# Mutations at the interface of a minibinder and a rhodanese domain

The starting design, an 83-residue minibinder, was modelled with a helix and two strands lying against a rhodanese domain-containing protein from Lachnoclostridium sp. An14.

Target sequence: MITGDLLDRWLDQGVPLLLADLRSREEYESGHLRGAVNVPFEELFGAAGEWRDGAELSDGLRELSGALRSLPPGAPLVFYCGRGAKSMRACGRLCRLGWPVADLAGGLLYYRGKYL

Starting binder: MTRRELFEKIVEDYVKEFKAKEVEVVSLKNKPIRIIKSKNEETGLYEAFVLFLNSNGEMYYEYYEDKTEEEIKEAIEKAKEIQ

Backbone model:
Amino acid sequence: MITGDLLDRWLDQGVPLLLADLRSREEYESGHLRGAVNVPFEELFGAAGEWRDGAELSDGLRELSGALRSLPPGAPLVFYCGRGAKSMRACGRLCRLGWPVADLAGGLLYYRGKYL
Amino acid sequence: MTRRELFEKIVEDYVKEFKAKEVEVVSLKNKPIRIIKSKNEETGLYEAFVLFLNSNGEMYYEYYEDKTEEEIKEAIEKAKEIQ
Repeated sequence: MITGDLLDRWLDQGVPLLLADLRSREEYESGHLRGAVNVPFEELFGAAGEWRDGAELSDGLRELSGALRSLPPGAPLVFYCGRGAKSMRACGRLCRLGWPVADLAGGLLYYRGKYL
Repeated sequence: MTRRELFEKIVEDYVKEFKAKEVEVVSLKNKPIRIIKSKNEETGLYEAFVLFLNSNGEMYYEYYEDKTEEEIKEAIEKAKEIQ
């Protein structure tokens, strides 16, 4: 779990990372963090979040995995959503699989940085 | 907003969004631990986040899903020892 200040520091320094917005397309198109890609939570984990570890990766998860492989080893996959709850669940699941994940604490609601 | 205020808002928002139950305990080192757990009524099993705020103001969590209530209690007891 990272703060907006730490995320801004990474972005200011050009740290290689993948920034993923878990909100709906409509929410993303109304405003999002600069450089974020939109990967709605439901496309990763199902409409009810029913995906579990041990299941086959969804197409969205395969795409994120491929995007991470194009970055230097150890580059973080940073998730955010509106309030942080969905990003916490996403990170909690993928961390168990060894993914280099982090989430923005409090999501966009509490973000006060310069990349929105 | 302070780091503590942000921590409390995250707990509140998660409880509301996922209809979770929130529990606060303290570690053996007297650090706050917040447990956000919810029961999957179809399985009778729990999803839980165990959240920490350390003396440096850093926020961490451990995530559990498909766990019995006893397994969550064991995770909480382990967390109290580590923090």

The binder's first helix ran past target Y110, R83 and A85. Its third and fourth strands faced the target helix bearing M88, R89, R93 and R96, and reached target R52 in a loop. All structures and effects on binding described here were computed, not measured. Each mutant was built from, and compared with, the best design so far, called the template.

## 1. E47K

E47K was predicted to bind far worse. On the binder's third strand, E47 had formed a salt bridge with target R89. Lysine probably turned that attraction into repulsion, although the mutant could not be placed reliably on the target.

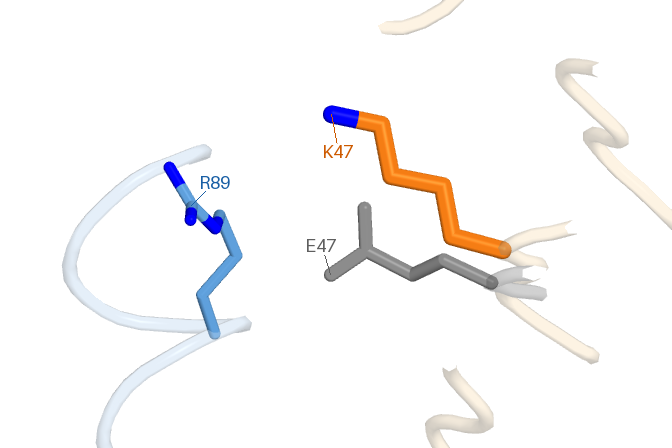
E47K beside target R89, with the old side chain in gray, the new one in orange and target residues in blue. Here and below, any dashes link polar atoms that lie close in one sampled model; only those that persist from model to model count as bonds in the text.

## 2. Y63W

The predicted effect of Y63W was strongly negative. Y63, on the fourth strand, had rested against target R89, G92, R93 and R96. Tryptophan kept these neighbours and added a backbone hydrogen bond to R96, so the contacts did not explain the loss.

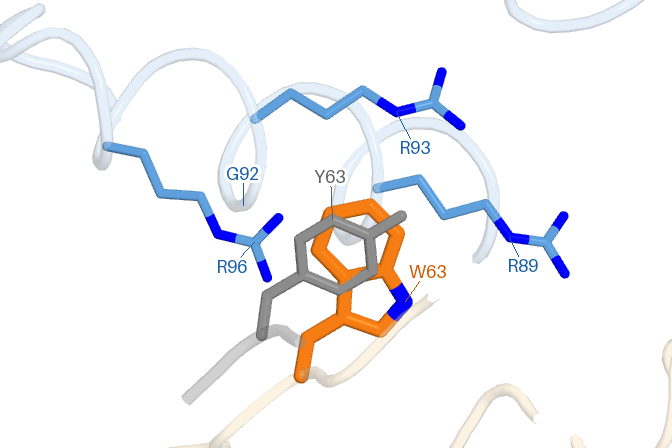
Y63W with target R89, G92, R93 and R96.

## 3. E47D and F49D

E47D with F49D underperformed by a wide margin in silico. Binder D47 paired with target R52 instead of R89, while D49, on the same strand, took over the R89 salt bridge. F49's nonpolar contact with target M88 and R89 was lost, a plausible cost, though either mutation could have contributed.

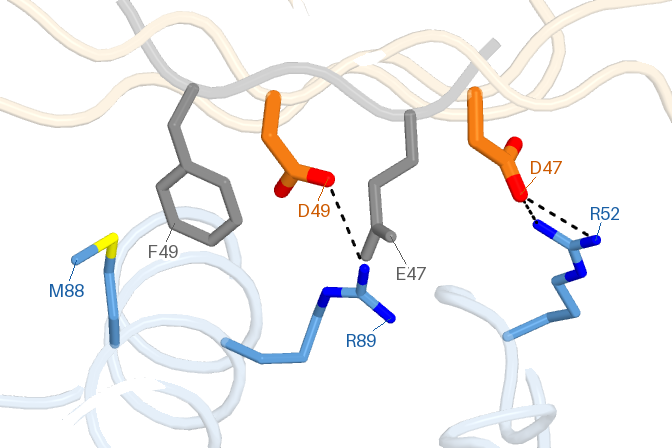
E47D and F49D with target R52, M88 and R89.

## 4. K9D and E65K

Together, K9D and E65K were predicted to bind much worse. In the binder's helix, D9 gave up lysine's contact with target Y110 and bridged to R83. On the fourth strand, K65 lost glutamate's salt bridges to target R52, R93 and R96, whose charge may have repelled it. The binder also shifted, further obscuring each mutation's share.

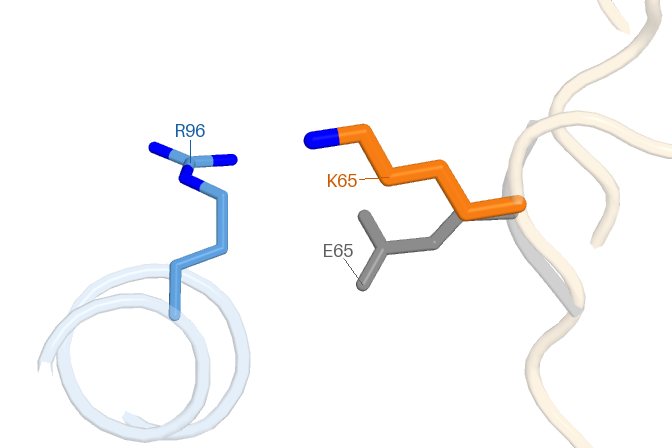
E65K near target R96, with the old binder laid onto the new pose.

## 5. F49K

F49K had a negative predicted effect. Lysine still touched target M88, but replaced the ring lying against target R89 with a nearby positive charge. Both lost packing and repulsion may have counted.

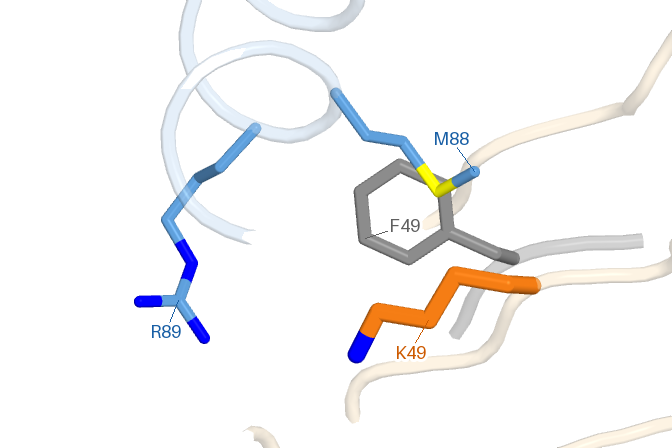
F49K with target M88 and R89.

## 6. E47Q and E65K

The mutant combining E47Q and E65K fell far below the template in silico. It removed two acids that had paired with target R89, R52, R93 and R96, presumably weakening the attraction to this basic surface. No trustworthy arrangement emerged from which to read new contacts.

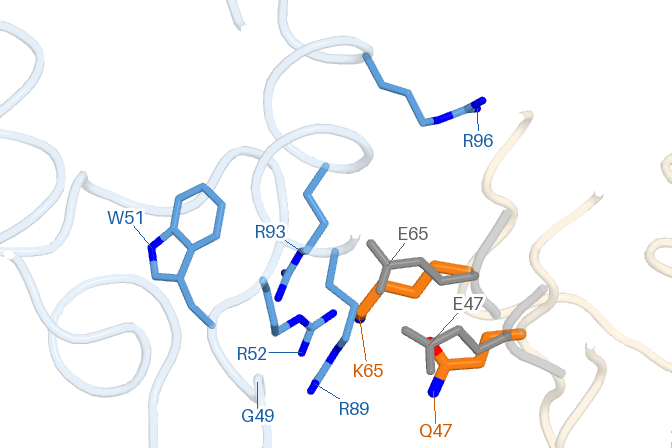
E47Q and E65K with target R52, R89, R93 and R96.

## 7. F49H

F49H was predicted to bind worse. Histidine retained the contact with target M88 but not R89, and binder E65 lost its bridge to target R52. A smaller, more polar ring apparently covered this patch less well than phenylalanine.

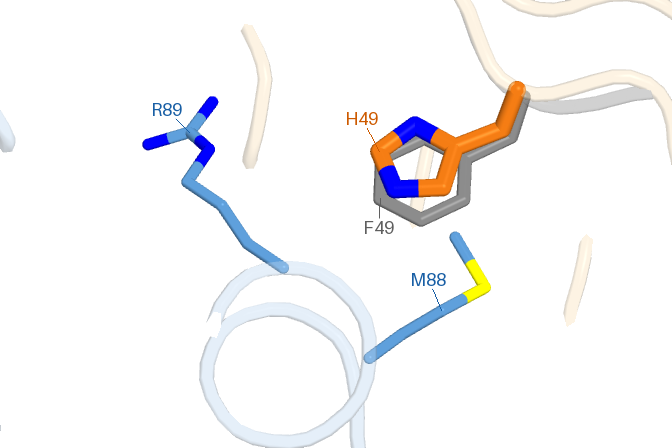
F49H beside target M88 and R89.

## 8. E47N

E47N underperformed heavily in silico. The neutral asparagine lost the salt bridge to target R89 and only grazed R52. Since no positive charge was introduced, losing the acid seemed costly in itself.

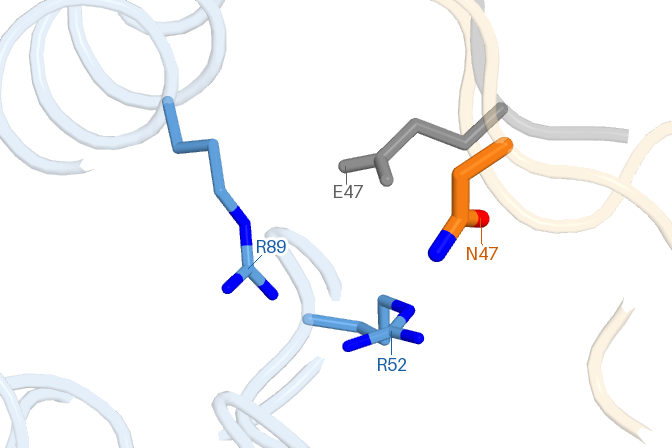
E47N with target R52 and R89.

## 9. K16E

K16E was predicted to bind better. K16, in the binder's helix, had made no stable target contact, and glutamate only brushed target R83. Elsewhere, binder E17 gained a salt bridge to target K86 and binder Y14 a hydrogen bond to target R89, while some other contacts lapsed. The charge reversal probably suited these basic surroundings, and the mutant became the template.

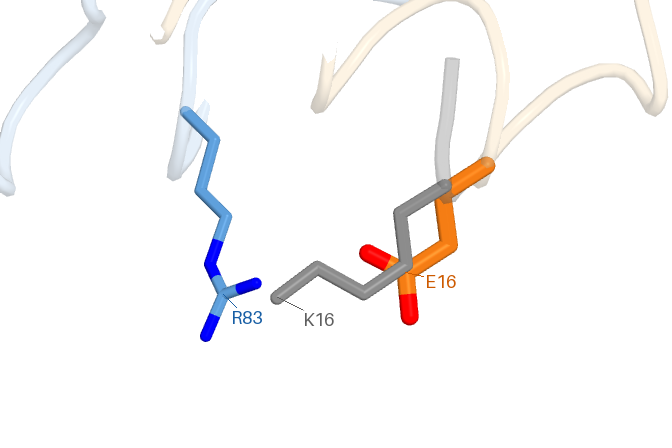
K16E beside target R83.

## 10. L6T

The predicted effect of L6T was large and negative. Early in the binder's helix, L6 had leaned on target Y110. The shorter, polar threonine made no lasting contact, and binder M1 also left Y110, suggesting that leucine secured this end of the interface.

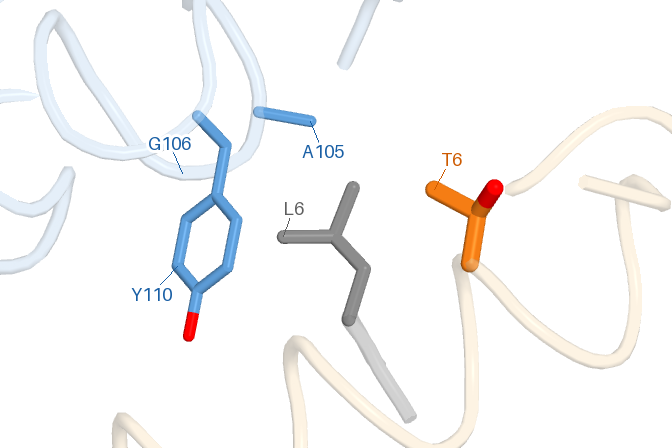
L6T with target A105, G106 and Y110.

## 11. D13N and K19N

D13N with K19N outperformed the template in silico. Helical position 13 touched target R83 before and after, while loop position 19 had no stable contact either way. Binder E17 gained a salt bridge to R83, perhaps helped by the altered charges nearby. Neither mutation could be credited alone, and both were carried forward.

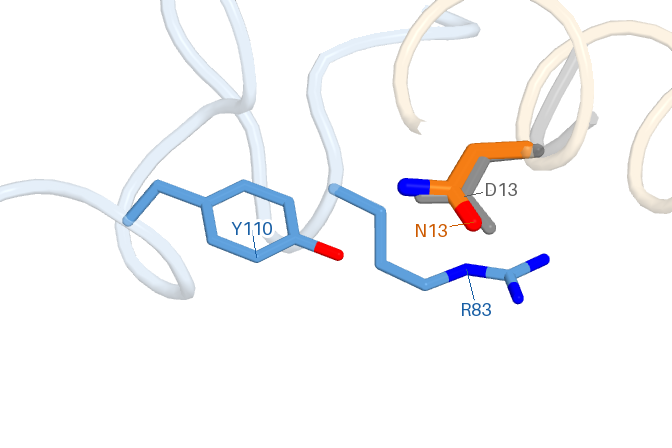
D13N with target R83 and Y110.

## 12. E47D and Y63W

E47D combined with Y63W was predicted to bind far worse. In this template, binder E47 bridged both target R89 and R93, but aspartate kept only R89. Tryptophan touched R89 instead of tyrosine's partners G92, R93 and R96, hinting that the larger ring fitted poorly along the target helix.

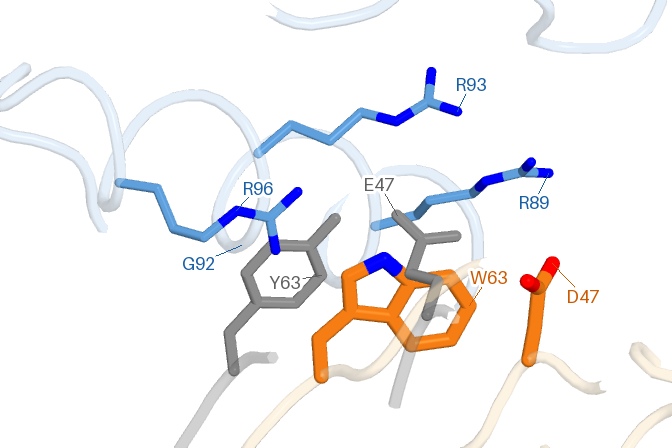
E47D and Y63W with target R89, G92, R93 and R96.

## 13. E47D

E47D alone left predicted binding about the same and was not retained. Aspartate exchanged the bridges to target R89 and R93 for one to R52, while binder E65 picked up R93. Charge seemed to matter more here than length, which implicated Y63W, alone or in combination, in the preceding loss.

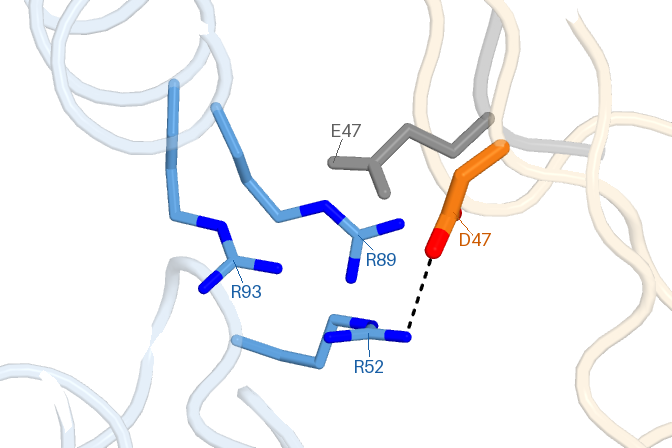
E47D with target R52, R89 and R93.

## 14. F49I and Y61K

F49I with Y61K had a strongly negative predicted effect. Isoleucine kept target M88 but lost R89 and G92. On the fourth strand, lysine stayed against target M1 and M88 and replaced tyrosine's hydrogen bond to D103 with a salt bridge. The binder shifted, and the new ion pair apparently could not offset removing two aromatic rings, whose separate costs were unresolved.

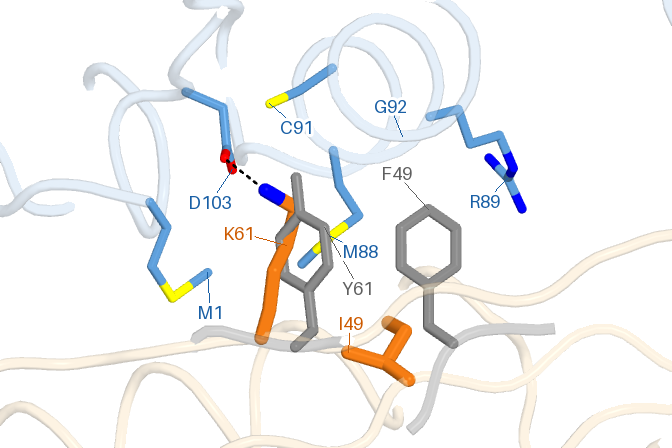
F49I and Y61K with target M1, M88, R89, G92 and D103.

## 15. E17Q

E17Q was predicted to bind much worse. From the binder's helix, E17 had bridged target R83 and K86. Glutamine, similar in size but neutral, lost both bridges and hydrogen-bonded to the R83 backbone instead, pointing to charge as the important property.

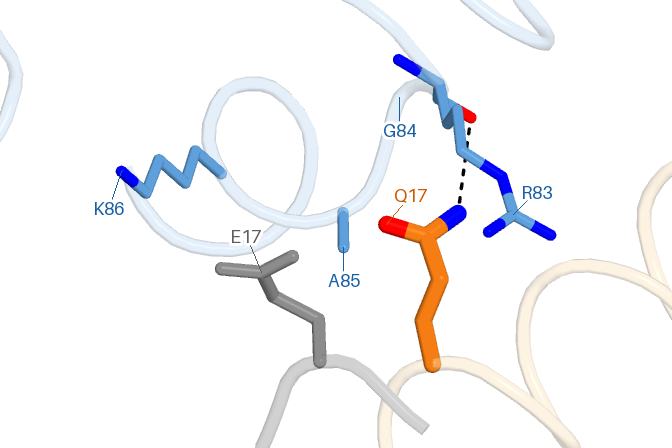
E17Q with target R83, G84, A85 and K86.

## 16. K9E

K9E performed on a par with the template in silico and was not adopted. Glutamate preserved lysine's contact with target Y110 and added a hydrogen bond to it. This position appeared to accept a long side chain of either charge.

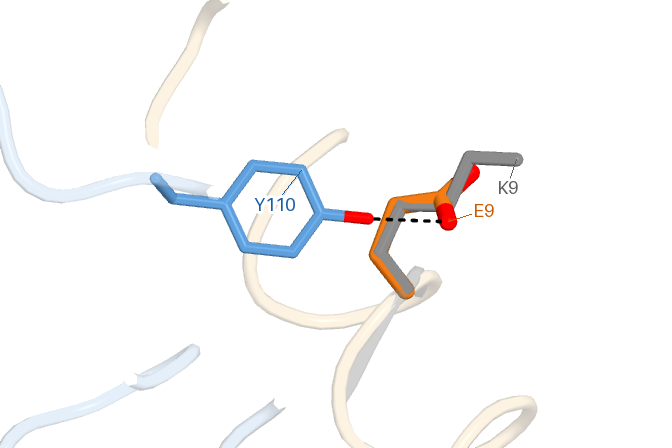
K9E beside target Y110.

## 17. E16F

E16F underperformed markedly in silico. By this stage binder E16 formed a salt bridge with target R83, whereas phenylalanine found no stable partner. Together with K16E, this suggested a preference for an acid, beyond the mere removal of lysine.

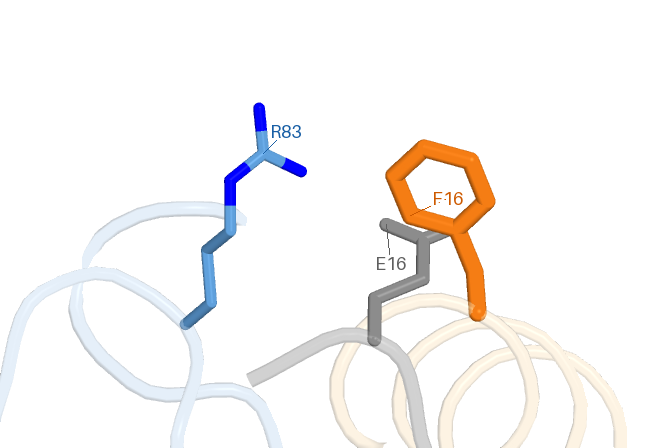
E16F near target R83.

## 18. E65L

E65L was predicted to bind better. In this template, binder E65 touched target R96 but no longer made its original salt bridges. Leucine kept R96 and reached target W51, R52 and D53, while binder D66 gained a hydrogen bond to the D53 backbone, despite their like charges. Broader packing probably outweighed an unpaired charge, and the mutation was kept.

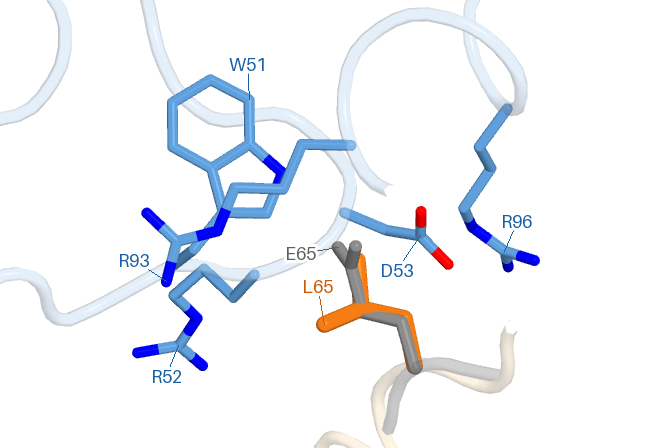
E65L with target W51, R52, D53, R93 and R96.

## What the target favored

The best design carried D13N, K16E, K19N and E65L. It was predicted to bind far better than the starting design, with a confidently modelled interface.

Final binder: MTRRELFEKIVENYVEEFNAKEVEVVSLKNKPIRIIKSKNEETGLYEAFVLFLNSNGEMYYEYYLDKTEEEIKEAIEKAKEIQ

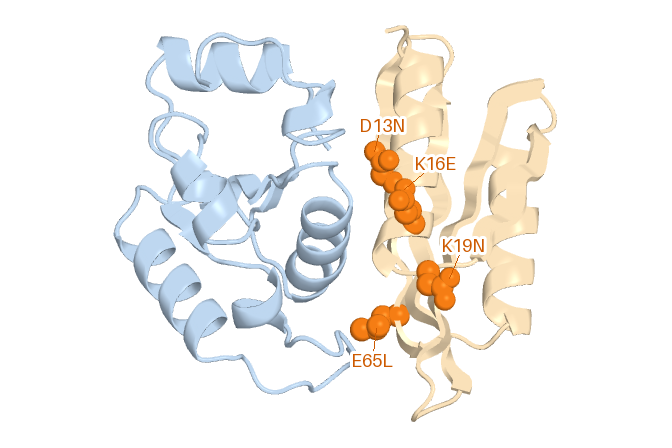
The final complex, with the target in pale blue, the binder in pale orange and side chains differing from the start as orange spheres.

The predictions favored acids facing the target's basic residues: binder E16 and E17 near target R83 and K86, and an acid at binder position 47 near target R89, R93 or R52. Neutral replacements at all three positions were unfavorable, as was lysine at 16 or 47. Acids were not preferred everywhere, however, since binder N13 and N19 were favored as a pair and position 9 accepted either charge.

The predictions also favored close packing, with binder L6 against target Y110, F49 over target M88 and R89, Y63 along target G92, R93 and R96, and L65 beside target W51 and R96. They argued against a small polar residue at binder position 6, polar or charged replacements at 49, and tryptophan at 63. With less certainty, because these changes were tested only in pairs, they favored keeping binder Y61 by target M88 and D103 and avoiding lysine at binder position 65.